User: How can a small helical binder cover a site that mixes greasy side chains with polar groups and exposed backbone? The target is a copper-binding protein from Rhodobacterales.

Target: MLIIISLYGFFGLGKFNNVNAAGQITKRAERLEEIRIDGAEGFSVSEIDLETGTFYRLRITSDGKDEYFFSAPNFFNSIWFDQIVINDLEIKPTGIYGLEFDDKGSIDLFFVPIKTGKFKFSIPALEHSGFVGQITVR

Starting minibinder: DDDDDDDDDDDKEEEVLQIVSLIARIIQQIPPGSDDDDLFTFLLRAAQEAYFQTKDDEVKAEIYKLALELAEKFQ

Advisor: It has to bury nonpolar surface without stranding polar groups. Every structure and binding outcome here is computed, not measured. Each step edits the binder and is compared with the reference, the best design so far.

User: Does Gln48Asn, in helix 2, strengthen binding?

Advisor: No, predicted binding gets much weaker. Gln48 lies against the target's Trp80, Phe81 and Thr94 and hydrogen-bonds to the Phe81 backbone. Asparagine, one methylene shorter, yields no reliable model of the complex, so lost reach is only a suspicion.

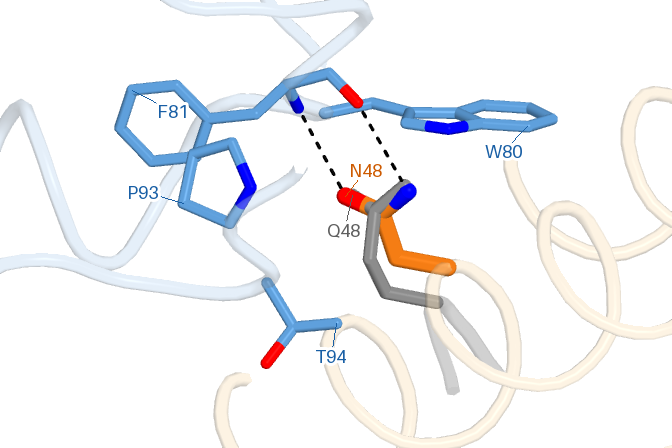
Gln48Asn near the target's Trp80, Phe81 and Thr94, with the old side chain gray, the new one orange and target residues blue. In every panel, a dashed line is a polar contact in that particular model; only those that persist from model to model count as bonds in the text.

User: Tell me whether Tyr64Arg, in helix 3, leaves binding better or worse.

Advisor: Far worse, by prediction. Tyr64 rests on the target's Trp80 and Val112, while the arginine variant cannot be placed with confidence. A charge probably suits this nonpolar patch poorly.

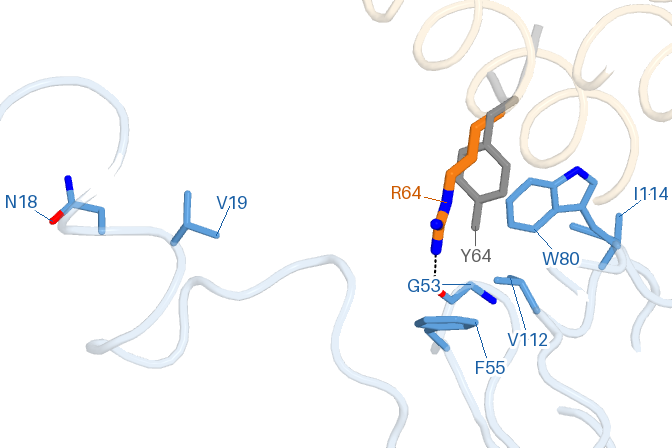
Tyr64Arg near the target's Trp80 and Val112.

User: Is Tyr64Phe expected to enhance or reduce affinity?

Advisor: It is expected to enhance it, and becomes the reference. The ring still meets the target's Trp80 and Val112, though the binder shifts. Removing the hydroxyl plausibly spares a polar group from burial, which fits the arginine result.

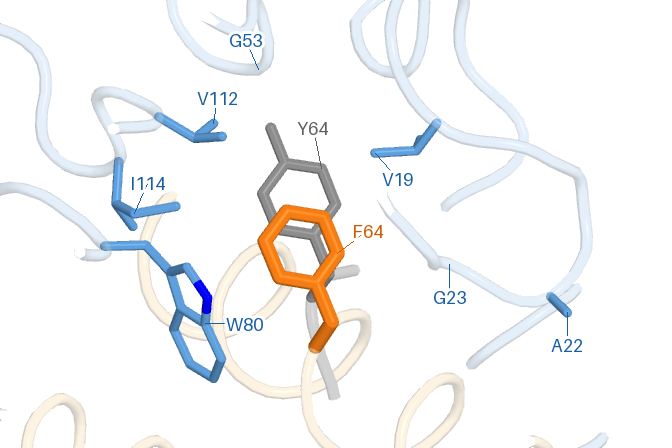
Tyr64Phe near the target's Val19, Trp80 and Val112.

User: How would Gln48Asn change engagement now that Phe64 is present?

Advisor: It greatly weakens predicted engagement. Asparagine keeps the backbone hydrogen bond and touches the target's Trp80 and Thr94, but stops packing against Phe81. The binder moves, bringing its Phe52 against the target's Asp82. A shorter side chain may keep that bond only at a cost to the fit.

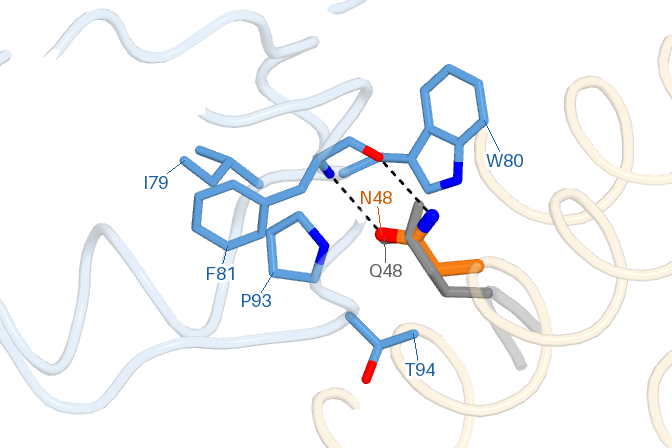
Gln48Asn near the target's Trp80, Phe81 and Thr94.

User: Characterise the outcome of Ala71Gly, in helix 3.

Advisor: Improved binding in the model, so the reference now carries Tyr64Phe/Ala71Gly. Alanine sits against the target's Ile114, which glycine only grazes, while the binder's Phe74 gains contact with the target's Lys115. Glycine usually destabilises helices, but losing the methyl may let this one settle closer.

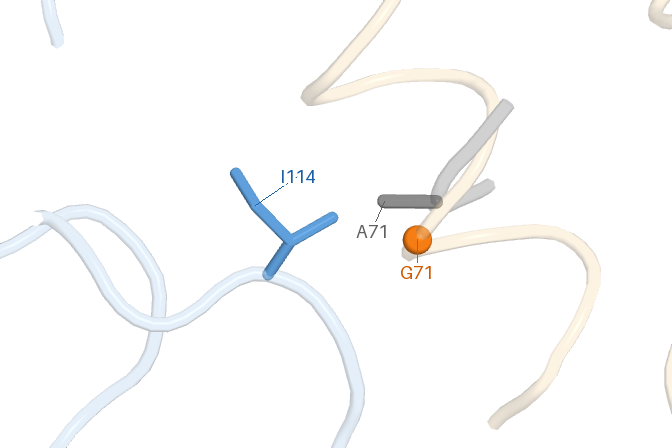
Ala71Gly beside the target's Ile114.

User: What happens to binding with Gln48Asn on this reference?

Advisor: It likely goes down. Again the hydrogen bond survives while packing against the target's Phe81 disappears. The binder's Phe52 and Ile63 pick up the target's Asp82 and Trp80 respectively, apparently without compensating.

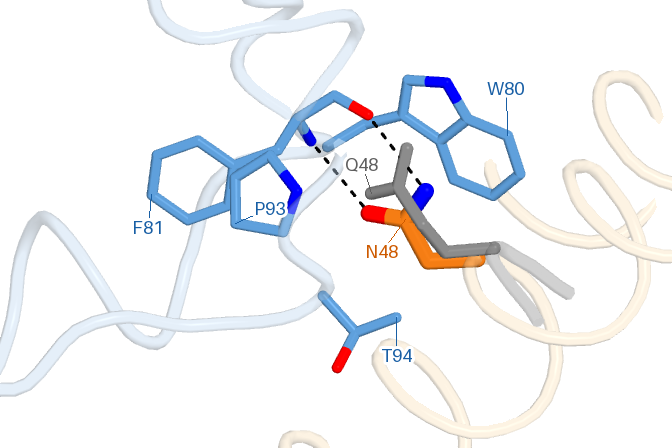
Gln48Asn near the target's Trp80, Phe81 and Thr94.

User: Does Gln28Glu, in helix 1, strengthen binding?

Advisor: No, predicted binding stays about the same. Neither side chain makes lasting contact with the target, so the added charge probably faces solvent. Gln28 stays.

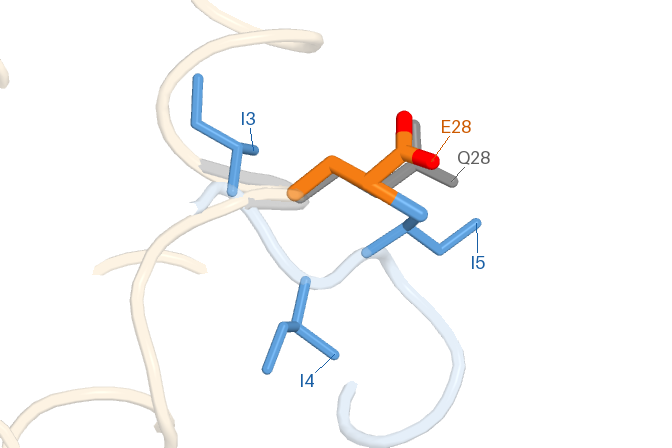
Gln28Glu with the target's Ile3, Ile4 and Ile5, the old binder overlaid on the new pose.

User: Tell me whether Glu62Asp, in helix 3, is better or worse.

Advisor: Neither; modelled binding looks about equal. Glutamate only brushes the target's Tyr8, and the shorter aspartate loses even that, suggesting the contact is worth little.

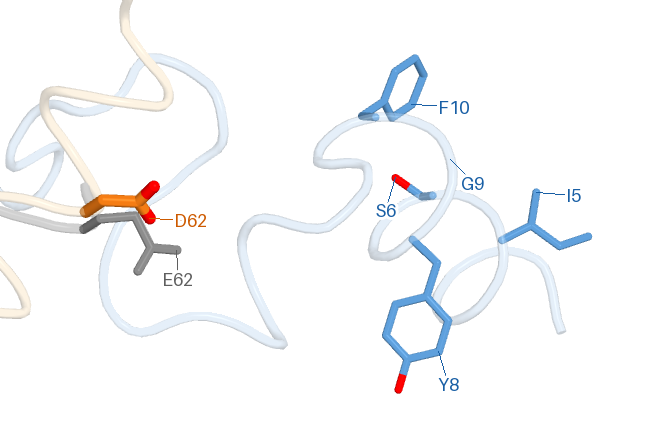
Glu62Asp near the target's Tyr8.

User: Is Gln48Lys expected to enhance or reduce affinity?

Advisor: It is expected to do neither, so Gln48 stays. Lysine keeps the target's Trp80 and Thr94 and the backbone hydrogen bond. As the binder shifts, its Phe52 gains the target's Pro93 and its Leu44 leaves the target's Ser78. Like asparagine, lysine gives up packing against Phe81, so that loss alone cannot explain asparagine's cost. Length seems the likelier requirement.

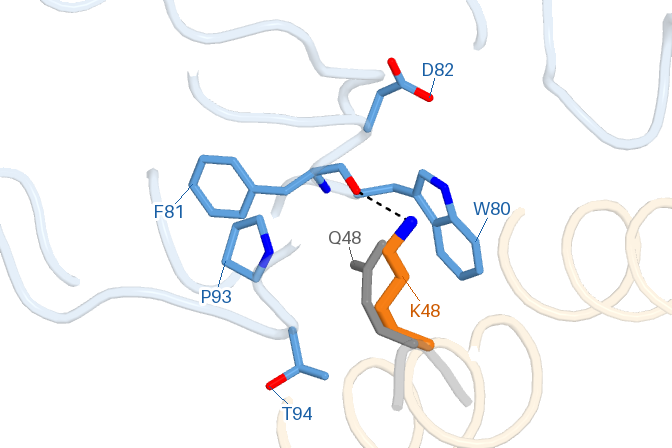
Gln48Lys near the target's Trp80, Phe81 and Thr94.

User: How would Gln75Asn, at the binder's C-terminus, change engagement?

Advisor: It leaves predicted engagement essentially unchanged, and is not kept. Glutamine skims the target's Thr116. Asparagine nestles against Lys115 and Thr116, hydrogen-bonding to the Ile114 and Thr116 backbones and the Thr116 side chain. At an exposed chain end, such bonds may merely replace bonds to water.

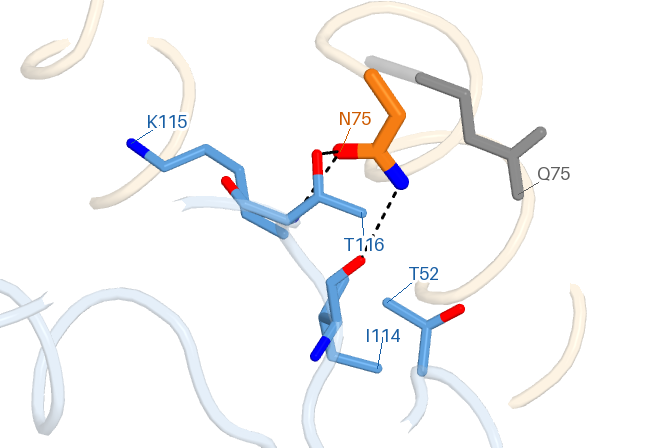
Gln75Asn near the target's Ile114, Lys115 and Thr116.

User: Characterise the outcome of Glu62Ile.

Advisor: Unchanged binding, as modelled. Where glutamate hardly reaches the target's Tyr8, isoleucine meets both Tyr8 and Phe11. The binder's Leu17 also gains the target's Ile3 and Ile4, and its Ala24 gains Phe10. These contacts look favorable and do not explain the flat result. Glu62 stays.

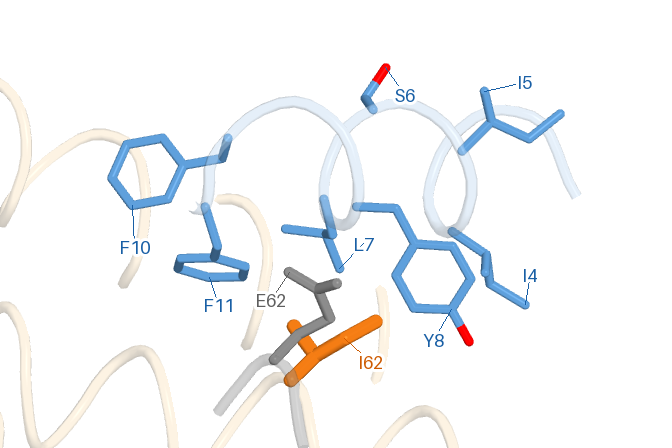
Glu62Ile near the target's Tyr8 and Phe11.

User: What happens to binding with Lys65Val, in helix 3?

Advisor: It likely stays put, and the reference is unchanged. Lysine's faint contact with the target's Tyr8 gives way to valine against Phe11, and the binder shifts. The target's greasy N-terminal stretch may offer little firm grip.

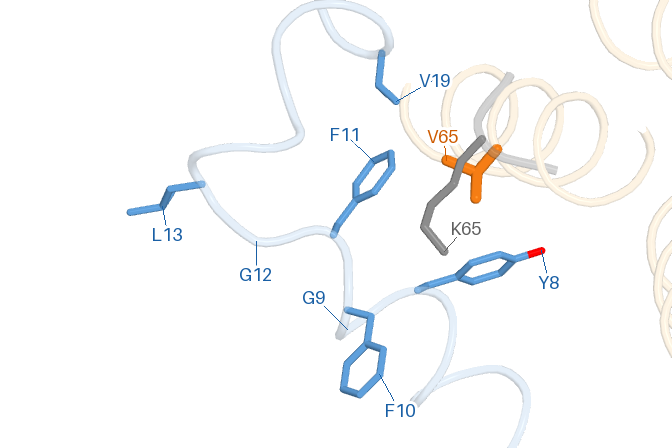
Lys65Val near the target's Tyr8 and Phe11.

User: Does Gln48Asp strengthen binding?

Advisor: No, predicted binding gets much weaker. Aspartate touches and hydrogen-bonds to the target's Trp80 but abandons Phe81 and Thr94. The binder shifts, and its Thr41, Leu44 and Phe52 lose the target's Asn77, Ser78 and Thr94 respectively. Aspartate is short and, unlike glutamine, asparagine or lysine, cannot donate a side-chain hydrogen bond, which plausibly costs it the backbone link.

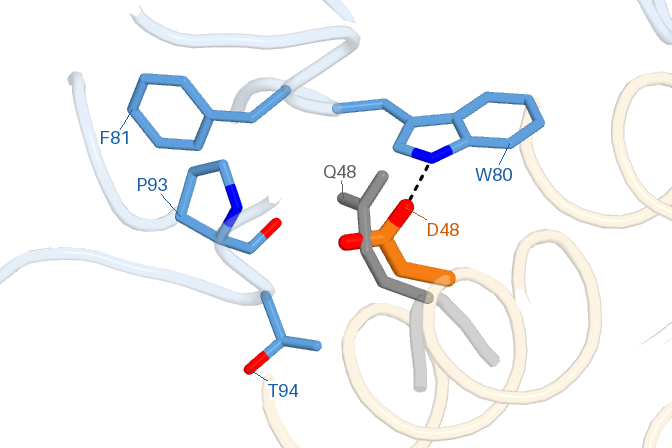
Gln48Asp near the target's Trp80, Phe81 and Thr94.

User: Tell me whether Ala47Thr, in helix 2, is better or worse.

Advisor: Worse, by prediction. Alanine lightly touches the target's Trp80, whereas threonine presses against it and the binder moves. The branched, polar side chain may crowd the ring, and it is also less comfortable in a helix.

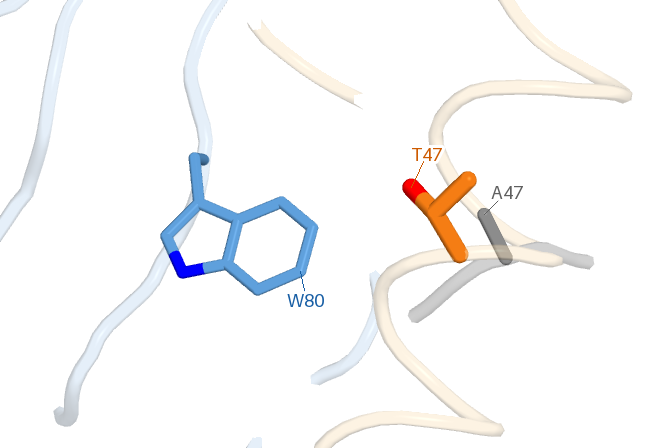
Ala47Thr beside the target's Trp80.

User: Is Glu62Ala expected to enhance or reduce affinity?

Advisor: It is expected to do neither. Alanine grazes the target's Tyr8 much as glutamate does. With aspartate and isoleucine also neutral, this position seems indifferent to charge and size.

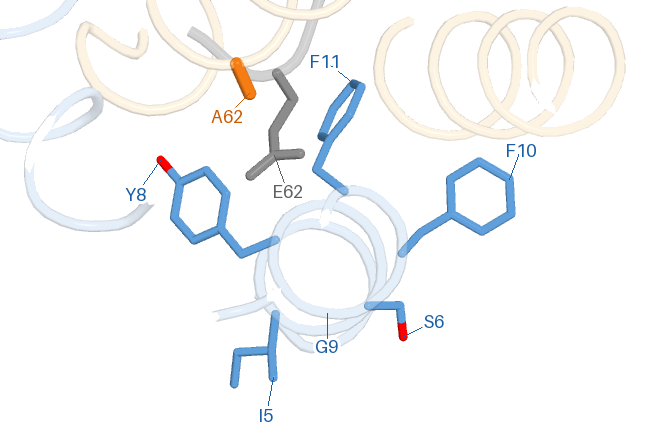
Glu62Ala near the target's Tyr8.

User: How would Glu72Met, in helix 3, change engagement?

Advisor: It leaves computed engagement about where it was, and is not kept. Glutamate just reaches the target's Leu13, and methionine finds no stable partner, so its nonpolar surface probably goes unused.

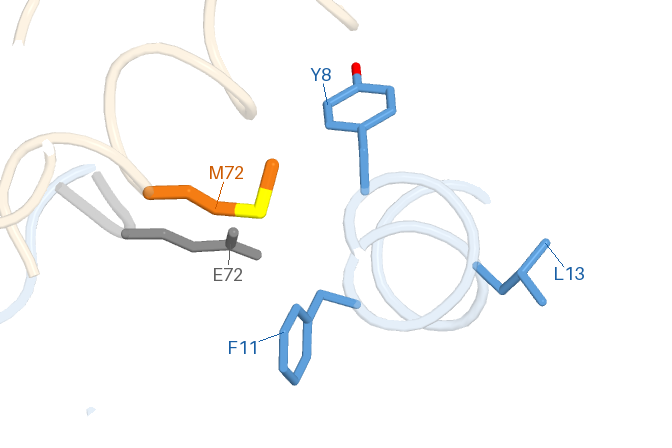
Glu72Met near the target's Leu13.

User: Which design comes out best?

Advisor: Tyr64Phe/Ala71Gly, which has a confidently modelled interface and is predicted to bind far better than the start.

Final design: DDDDDDDDDDDKEEEVLQIVSLIARIIQQIPPGSDDDDLFTFLLRAAQEAYFQTKDDEVKAEIFKLALELGEKFQ

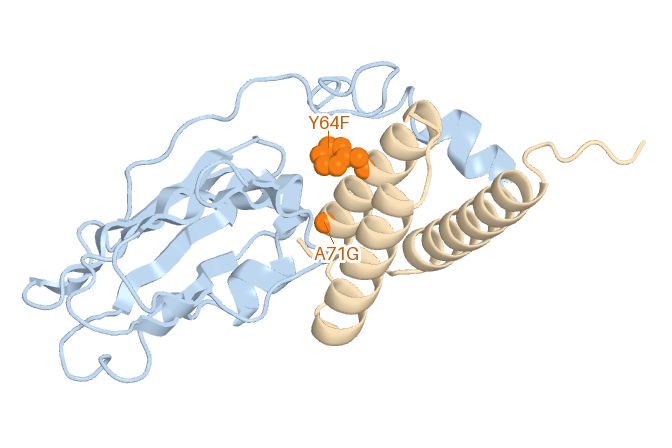
The final complex, with the target pale blue, the binder pale orange and the changed positions as orange spheres.

User: What does this target want from a binder?

Advisor: The predictions favor a close fit around the target's Trp80, which the binder's Gln48, Tyr51, Phe64 and Ala67 surround. Binder position 64 does best with a nonpolar ring, which in the final model also meets the target's Val19, Ile25 and Val112. Position 48 appears to need a long hydrogen-bond donor, glutamine or lysine, to reach the target's Phe81 backbone. Small residues are favored at 47 and 71.

The binder's Phe40 and Leu44 cover the target's Ser78 and Ile114, its Arg45 hydrogen-bonds to Asn77, and its Asp37 forms a salt bridge with Lys115, though no edit tests these.

The predictions argue against asparagine or aspartate at binder position 48, arginine at 64 and threonine at 47. Extra contacts at the rim, whether with the target's N-terminal stretch or around its Thr116, bring no predicted gain.